# Sequential Mutation of a Nanobody Against a TatD Family Deoxyribonuclease

The target was a TatD family deoxyribonuclease from Betaproteobacteria, a family of metal-dependent nucleases. The binder was a nanobody of 116 residues, numbered sequentially along the chain.

Target sequence: MTASIRLVDSHCHLDYLHDPEASLALALEAGVSTVVVPAVSPENFDRVQTLAERHEAVFYLLGLHPCYVDRLKDDSLAILKARALAARDDPKFLGIGEIGLDHFVPDLNRDRMHSFFHAQLQLARDLDKPVVLHVRAAQDQVAAGLRRYGIRRGIAHAFNGSDVQAGRFIDLGLRLGFGGAATFARATRLQRLFRELPLEALVLETDSPDIAPAWLPKDQQNEPHQLRRIAQTLADQRGLSFMALAQATSQNAINALGLPHHPHQPQ

Starting nanobody sequence: EVQLVESGGGQVETGGSLRLSCQASGSTYFISRMAWFRQRPGKEREFVATINIFFDITTYGSSVKGRFTISRDNAKSTVYLQMNSLKPEDTAVYYCYARQMGQSSWGQGTQVTVSS

Co-folded model of the target and the binder:
Amino acid sequence: MTASIRLVDSHCHLDYLHDPEASLALALEAGVSTVVVPAVSPENFDRVQTLAERHEAVFYLLGLHPCYVDRLKDDSLAILKARALAARDDPKFLGIGEIGLDHFVPDLNRDRMHSFFHAQLQLARDLDKPVVLHVRAAQDQVAAGLRRYGIRRGIAHAFNGSDVQAGRFIDLGLRLGFGGAATFARATRLQRLFRELPLEALVLETDSPDIAPAWLPKDQQNEPHQLRRIAQTLADQRGLSFMALAQATSQNAINALGLPHHPHQPQ
Amino acid sequence: EVQLVESGGGQVETGGSLRLSCQASGSTYFISRMAWFRQRPGKEREFVATINIFFDITTYGSSVKGRFTISRDNAKSTVYLQMNSLKPEDTAVYYCYARQMGQSSWGQGTQVTVSS
């Protein structure tokens, strides 16, 4: 039964881990059979694509992260568009991400951030591809953008909004990402959201190397293999068996991102 | 690429208070967690307090819970440690720590001395 467990880490910066190959091997041993890796800038497009080419379990997205807005060159959107078009028939290329808005980090160029966000939503629409979203202190603005461009597939990773905001993303067809932050006893609002939101709206993630779960030493990076214990913890919080949560959240990630149904493996 | 500078250390009597500051500079985007650690004389470095920047979740070591408070000023990229009801056992070098996309950065440390 353990060998048949299939968890999807729906948001992992695998290329930023100390040893991505070793981390992936540990993830596979823990039952994390799929690891989704969004890019953040043109600087790492080749790294995420190469990891996906080398490893059956790895899938990737291309995008310009909103926190990078002040570092991005003026031709970054043109580079993204060219690379996404070139990759559009690659079964490892899932869509456009990590994109979105961050109104929490101070002193970022908000006009440029919004301009880049809207251009990337247009690209996702033109390619008919899902999105992976970074949203911080801008949930309403992101939801308005999704509606404007008709984007109905994707994930709002590391969701930290209100019940009403969650409902808006869910109504648009998005899934909401939950991970290690909900394992902290003081994270009562995240825990309540995870308990009460519709099961079909939930996906699991680690956001490795960041957002470490409560049990990790505070100077240690998060790893995708941690998703197994995160899933057990969150299943307990919601009153589900581990297998019920793992199956539901994996199917939700497949539906949101267009991942292959059941990698062709004998039963 | 992130530099961390602590300040606010010094000497204080038992029962007193101090506030430590840690200012982050350089490429501070993607800092996900900031923390305080300390190294008491003859002991290994130990965890004191942490704050997760994205979710604003705080955690404390058992020996300081209820007496120390970690907080932040996001606009100044600064994290604080308010230390109240200080004891001689709190005498240590206090280190600021930051985690940024798979990379760890440490400050130089600031001495806190609590006298009887």

Structures and outcomes alike were computed: a model's judgement of the interface, not a laboratory assay, decided how each design was classed.

In the starting model, all three CDRs and part of the framework met the target. In CDR1, Tyr29 and Phe30 lay against target Tyr68, with Arg71 and Cys67 close by, while Ser32 hydrogen-bonded to target Asp210. In CDR2, Phe55 filled a largely hydrophobic pocket formed by target Ala158, Asn160, Ala181, Leu190 and Ile211, and Ile57 sat beside it against Ala181, Phe184 and Ala187. CDR3 reached target His13 and Tyr16 through Met101, and Asp219 through Tyr97. Framework residue Asn74 hydrogen-bonded to the backbone of target Phe104.

Each design below was compared with the parent sequence, meaning the best design up to that point.

## 1. Arg99→Gln

The first mutation was Arg99→Gln in CDR3. Arg99 had lain against target Gln221. With the mutation made, predicted binding to the target went up by a large margin, and Gln99 entered the parent sequence. Gln99 made only faint contacts with target Pro209, Asp210, Gln220 and Gln221, while binder Phe37 now packed against Asp219. These contacts do not obviously account for so large a gain.

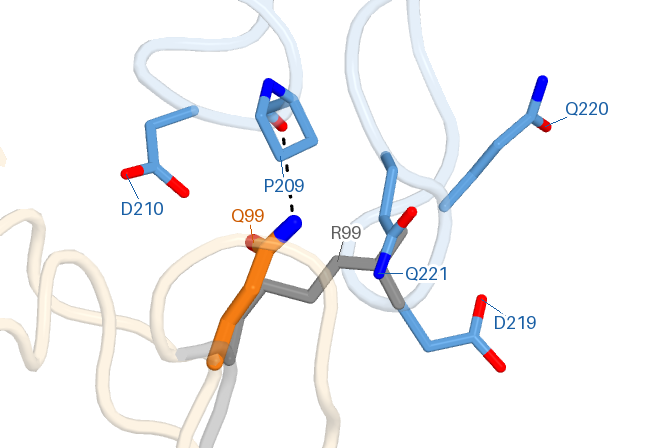
Close-up of Arg99→Gln, with the old side chain in gray, the new one in orange and target residues Pro209, Asp210, Asp219, Gln220 and Gln221 in blue. Only one of the repeated predictions is pictured each time, with dashes for its possible hydrogen bonds; the discussion ignores those that don't recur across predictions.

## 2. Phe55→Leu with Gly102→Ser

Phe55→Leu altered the CDR2 residue in the hydrophobic pocket; Gly102→Ser altered a CDR3 glycine lightly touching target Tyr16, Pro209, Asp210 and Gln221. Were both adopted, the target was predicted to be held far more weakly, so the parent sequence stood. Neither new residue was placed with confidence. Leucine is hydrophobic but lacks an aromatic ring, which may have left the pocket poorly filled, though the pair does not separate the two effects.

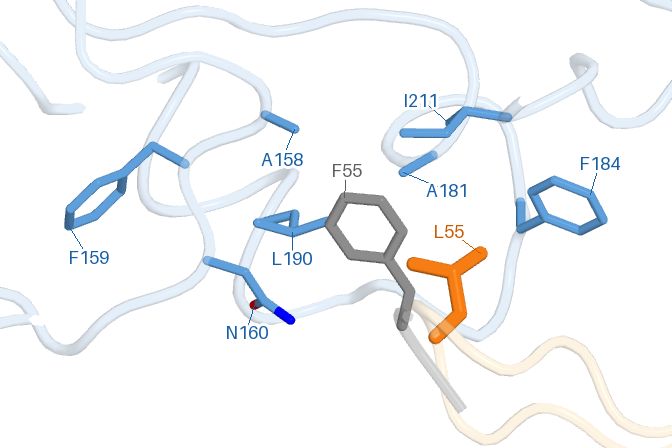
Close-up of Phe55→Leu with target residues Ala158, Phe159, Asn160, Ala181, Phe184, Leu190 and Ile211.

## 3. Phe30→Met with Ser32→His

Both mutations fell in CDR1. Phe30 had packed against target His65, Cys67 and Tyr68, and Ser32 had hydrogen-bonded to target Asp210. The predicted effect on the binder's hold was a much looser one, and the parent sequence was retained. The model gave no reliable position for Met30 or His32. Histidine is much bulkier than serine and may have fitted poorly beside Asp210, but the share of each mutation is unknown.

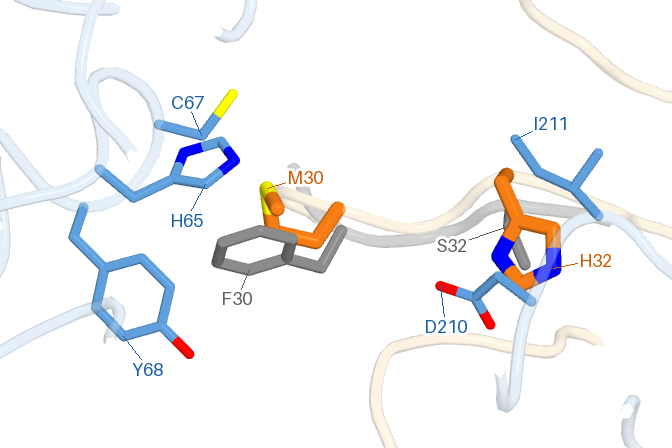
Close-up of Phe30→Met and Ser32→His, laid onto the earlier design's pose, with target residues His65, Cys67, Tyr68, Asp210 and Ile211.

## 4. Gly102→Lys

Here Gly102 was changed alone. It had only light contacts with target Tyr16, Pro209, Asp210 and Gln221. Swapping in lysine was expected to leave a much weaker binder of the target, and glycine was kept. Lys102 could not be placed reliably. A likely reason is size: glycine has no side chain, and a long one may not have fitted in this close-packed spot.

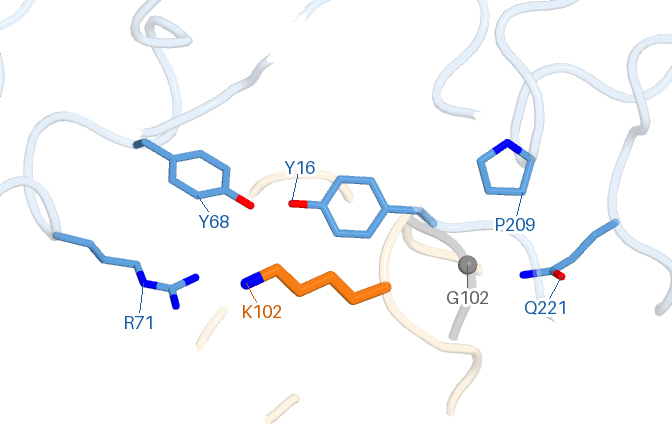
Close-up of Gly102→Lys with target residues Tyr16, Tyr68, Arg71, Pro209 and Gln221.

## 5. Phe54→Trp with Gly102→Met

Phe54, in CDR2, had packed against target Arg136 and Ala158; Gly102 had its usual light contacts in CDR3. With both mutations made, predicted binding went down sharply, and neither was carried forward. Yet Trp54 packed against target His134, Arg136 and Ile211 and formed a backbone hydrogen bond to Asn160, while Met102 packed on Tyr16. Ser32 lost its packing on Asp210, but the contacts as a whole do not explain the size of the fall.

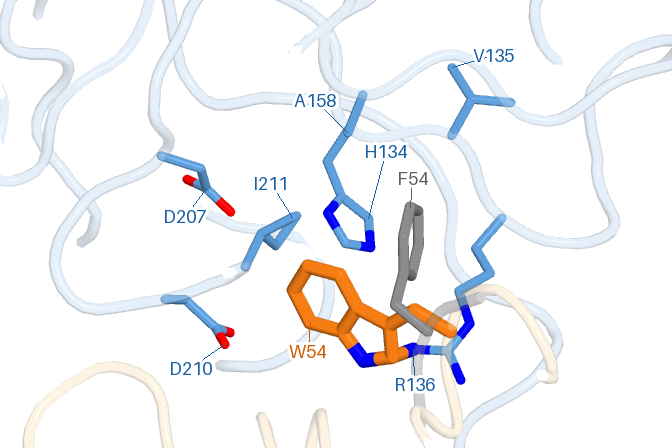
Close-up of Phe54→Trp with target residues His134, Val135, Arg136, Ala158, Asp207, Asp210 and Ile211.

## 6. Tyr29→Leu with Phe55→His

Tyr29 had packed on and hydrogen-bonded to target Arg71, and Phe55 had occupied the pocket around target Ala181 and Leu190. Should the two be adopted, the model expected the target to be held far more weakly; the parent sequence was unchanged. Neither Leu29 nor His55 had a dependable position. The more polar histidine may have suited the hydrophobic pocket badly, and leucine could not replace tyrosine's hydrogen bond, but the two losses cannot be told apart.

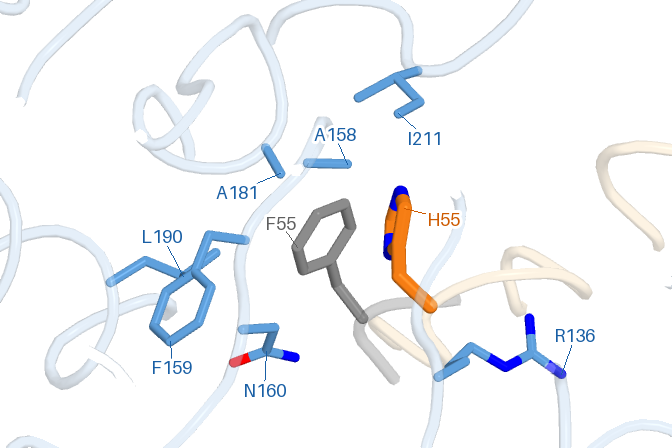
Close-up of Phe55→His with target residues Arg136, Ala158, Phe159, Asn160, Ala181, Leu190 and Ile211.

## 7. Phe55→Val with Met101→Phe

This design paired the CDR2 pocket residue Phe55 with Met101 of CDR3, which had packed against target His13 and Tyr16. The predicted effect was a much looser hold on the target, and both original residues stayed. Val55 and Phe101 were both modelled without confidence. Valine is much smaller than phenylalanine and may have underfilled the pocket; the part played by Phe101 remained open.

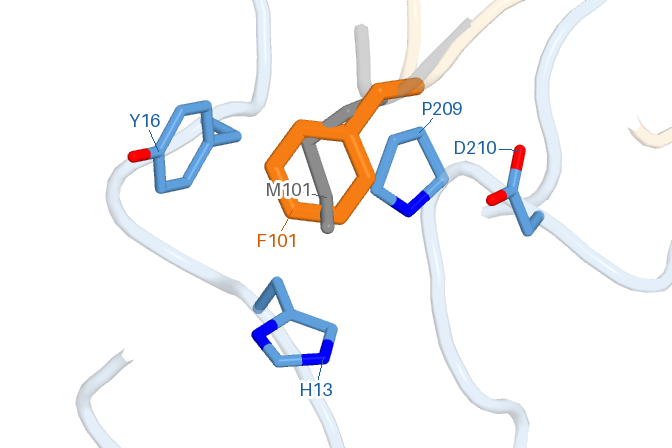
Close-up of Met101→Phe with target residues His13, Tyr16, Pro209 and Asp210.

## 8. Tyr97→Ile

Tyr97, in CDR3, had packed against target Asp219. Replacing it with isoleucine was predicted to leave a far weaker binder of the target, and tyrosine was retained. Ile97 had no well-defined placement. Isoleucine has neither the ring nor the polar hydroxyl of tyrosine, so it was probably a poorer partner for a charged aspartate.

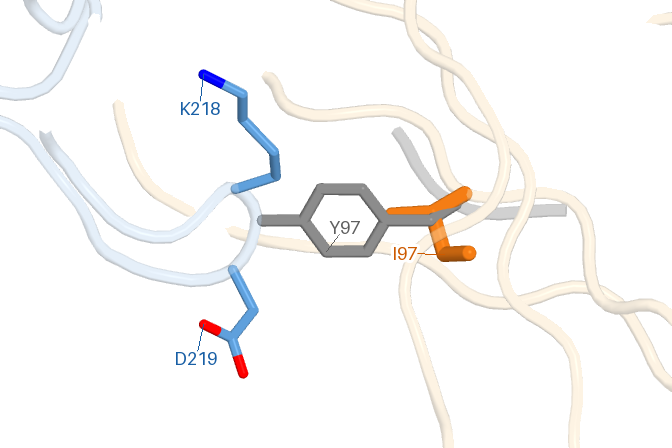
Close-up of Tyr97→Ile with target residues Lys218 and Asp219.

## 9. Phe55→Val

Phe55→Val was now made alone, against the same pocket of target Ala158, Asn160, Ala181, Leu190 and Ile211. Predicted binding again went down by a large margin, and phenylalanine remained in the parent sequence. Val55 kept only slight contact with Ala181 and Leu190. Nearby, Phe54 shifted from target Arg136 to Asn160 and Ala181, Ile57 lost its packing on Ala181, and Thr58 lost a hydrogen bond to Arg186. The smaller side chain probably left the pocket underfilled.

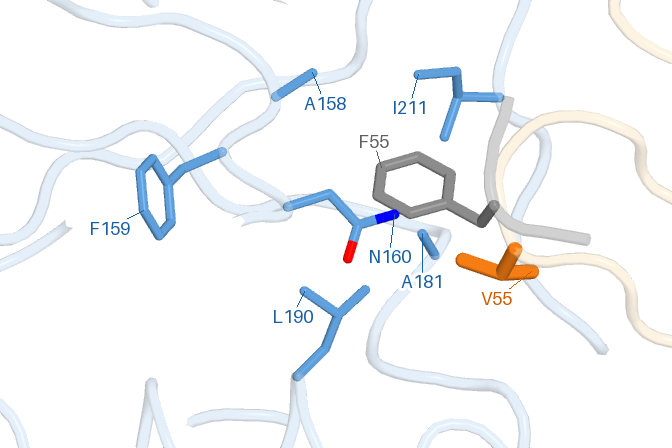
Close-up of Phe55→Val with target residues Ala158, Phe159, Asn160, Ala181, Leu190 and Ile211.

## 10. Tyr29→Asp

Tyr29 of CDR1 had packed on target Arg71 and hydrogen-bonded to it. If aspartate were adopted there, the target was predicted to be held far more weakly, so tyrosine was kept. Asp29 did form a salt bridge with Arg71. That attraction apparently did not make up for the loss of the aromatic ring.

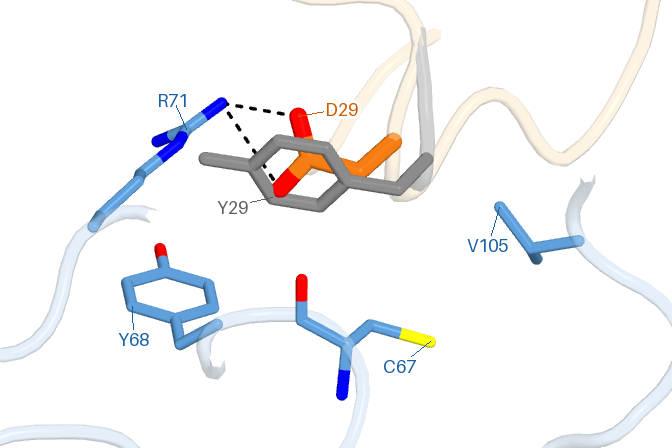
Close-up of Tyr29→Asp with target residues Cys67, Tyr68, Arg71 and Val105.

## 11. Ile57→Val

Ile57, in CDR2, had packed against target Ala181, Phe184 and Ala187. The predicted effect of valine on the binder's hold was a much looser one, and isoleucine stayed. Val57 was not confidently positioned. Valine is just one carbon smaller, so some packing may have been lost, but the contacts do not show why so modest a change cost so much.

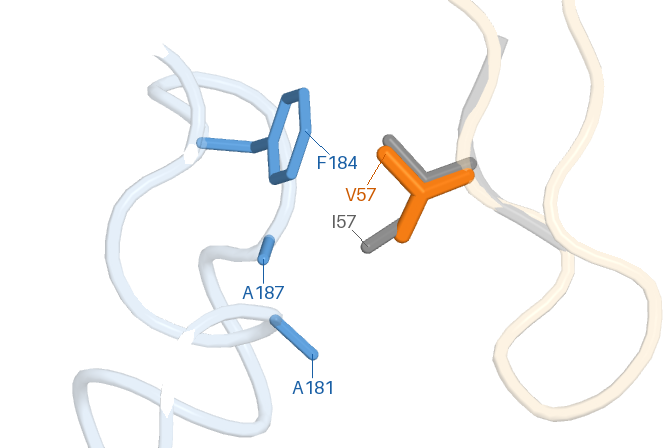
Close-up of Ile57→Val with target residues Ala181, Phe184 and Ala187.

## 12. Arg33→Pro with Ile57→Pro

Arg33, in CDR1, had packed on target Lys218 and hydrogen-bonded to its backbone, while Ile57 had packed against target Ala181, Phe184 and Ala187. Swapping in the two prolines was expected to leave a much weaker binder, and the parent sequence stood. Neither proline was modelled with certainty. Proline's side chain cannot hydrogen-bond and its ring restricts the backbone, so either site may have suffered.

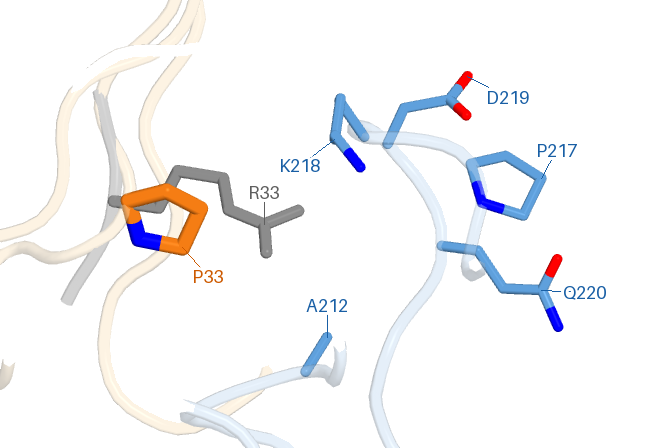
Close-up of Arg33→Pro, laid onto the earlier design's pose, with target residues Ala212, Pro217, Lys218, Asp219 and Gln220.

## 13. Phe54→Glu with Gln99→Arg

Phe54 had packed against target Arg136 and Ala158. Gln99, with its faint contacts near target Gln221, was returned to the original arginine. With both mutations made, predicted binding went down greatly, and neither was kept. Glu54 still packed on Arg136, and Arg99 gained a hydrogen bond to the backbone of Asp219 and packing on Gln220 and Gln221. These added contacts do not explain the loss.

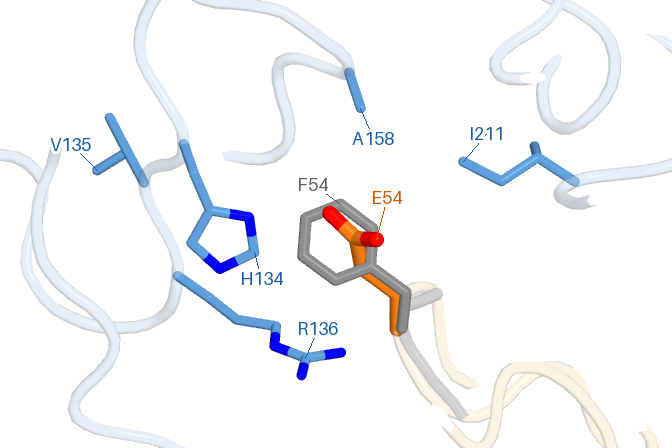
Close-up of Phe54→Glu with target residues His134, Val135, Arg136, Ala158 and Ile211.

## 14. Tyr29→Phe with Arg33→Lys

Both mutations lay in CDR1. Tyr29 had packed on and hydrogen-bonded to target Arg71; Arg33 had packed on target Lys218 and hydrogen-bonded to its backbone. Should the pair be adopted, the target was predicted to be held more tightly, and both residues joined the parent sequence. Phe29 packed against Cys67, Tyr68 and Arg71, while Lys33 kept the hydrogen bond to the backbone of Lys218. Phenylalanine's wider packing may have outweighed the lost hydroxyl, though the gain belongs to the pair.

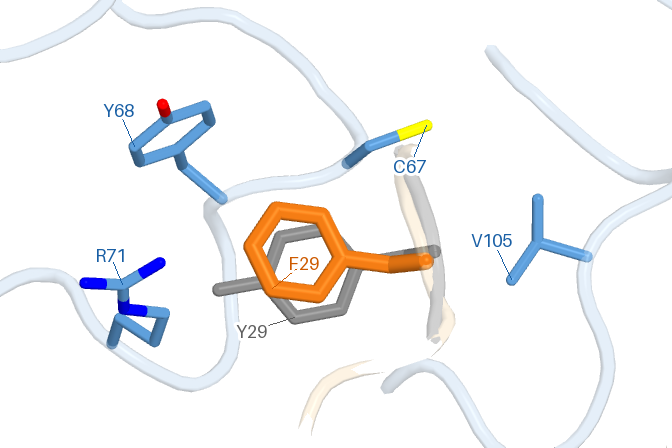
Close-up of Tyr29→Phe with target residues Cys67, Tyr68, Arg71 and Val105.

## 15. Ile57→Glu

In the updated parent sequence, Ile57 packed against target Ala181 and Phe184. The predicted effect of glutamate was a much looser hold on the target, and isoleucine was retained. The position of Glu57 was uncertain. A charged side chain was probably ill-suited to these hydrophobic neighbours.

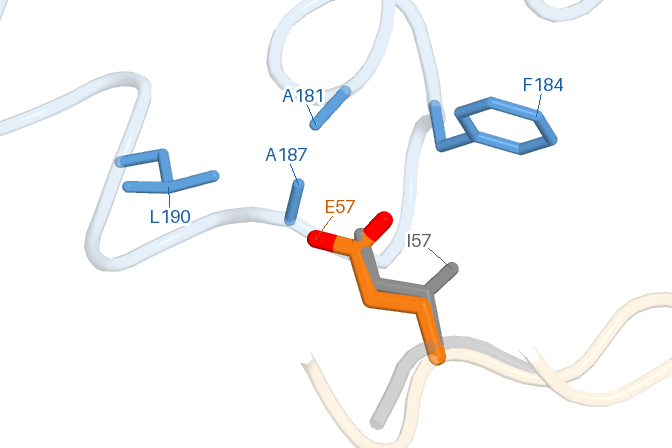
Close-up of Ile57→Glu, laid onto the earlier design's pose, with target residues Ala181, Phe184, Ala187 and Leu190.

## 16. Phe30→Leu with Phe54→Gln

Phe30 had packed against target His65, Cys67 and Tyr68. Phe54 had packed on target Arg136, with a backbone hydrogen bond to Asn160. Swapping in both residues was expected to leave a stronger binder of the target, and both were carried forward. Leu30 still packed on Cys67 and Tyr68, Gln54 kept the backbone hydrogen bond, and Met101 gained one from its own backbone to Asp210. That extra bond may have helped, but neither mutation can be credited separately.

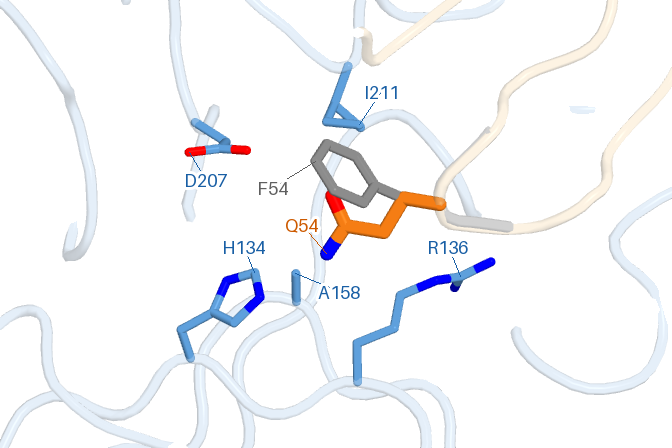
Close-up of Phe54→Gln with target residues His134, Arg136, Ala158, Asp207 and Ile211.

## 17. Met101→Ala

Met101 packed against target His13 and Tyr16 and made its backbone hydrogen bond to Asp210. With alanine in its place, predicted binding went down, and methionine was kept. Ala101 made only weak contacts with Tyr16, Pro209 and Asp210. Its short side chain probably could not supply methionine's packing.

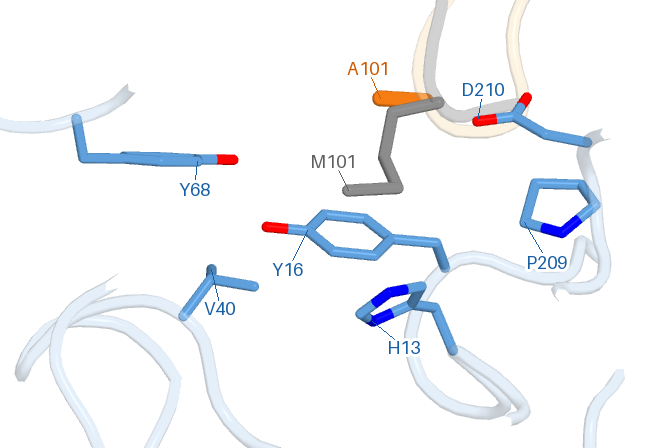
Close-up of Met101→Ala with target residues His13, Tyr16, Val40, Tyr68, Pro209 and Asp210.

## The Final Design and What the Target Favors

The best design overall was the parent sequence reached in design 16. It carried Phe29, Leu30, Lys33, Gln54 and Gln99, and was predicted to bind far better than the starting nanobody.

Final nanobody sequence: EVQLVESGGGQVETGGSLRLSCQASGSTFLISKMAWFRQRPGKEREFVATINIQFDITTYGSSVKGRFTISRDNAKSTVYLQMNSLKPEDTAVYYCYAQQMGQSSWGQGTQVTVSS

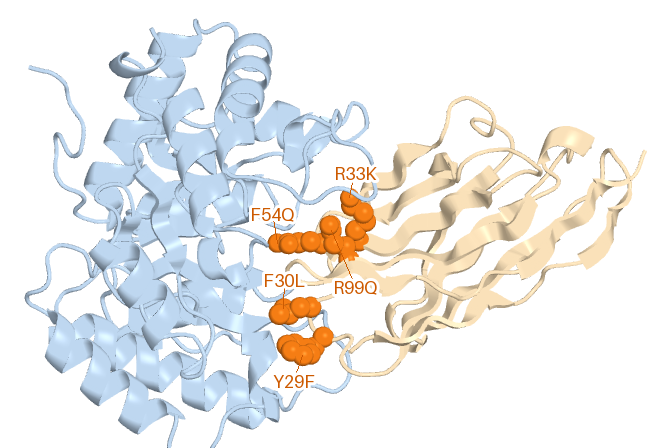
The whole final complex, with the target in pale blue, the binder in pale orange and the side chains that differ from the start as orange spheres.

The predictions favored a binder anchored in CDR2. Position 55 called for phenylalanine in the pocket around target Ala181 and Leu190: valine alone was much worse, and leucine and histidine failed in company with other mutations. Position 57 favored isoleucine against Ala181 and Phe184, since both valine and glutamate were costly on their own. Position 54 was more tolerant: glutamine appeared in an improved pair, whereas tryptophan and glutamate appeared only in pairs that lost.

In CDR1, an aromatic residue was favored at position 29, near target Tyr68 and Arg71; aspartate alone was poor there despite its salt bridge. Leucine at position 30 and lysine at position 33 were compatible with improvement, but their separate contributions remain unknown. Ser32 is best left in place beside Asp210, although its only replacement was tested in a pair.

In CDR3, the predictions favored tyrosine at position 97 facing Asp219, methionine at position 101 near His13 and Tyr16, and glycine at position 102, where lysine alone was costly. Glutamine was favored over arginine at position 99, for reasons the contacts leave unclear.

The main things to avoid are shrinking or charging the hydrophobic CDR2 contacts, adding bulk at Gly102, and assuming that one new salt bridge or a few extra contacts will repay a lost aromatic residue.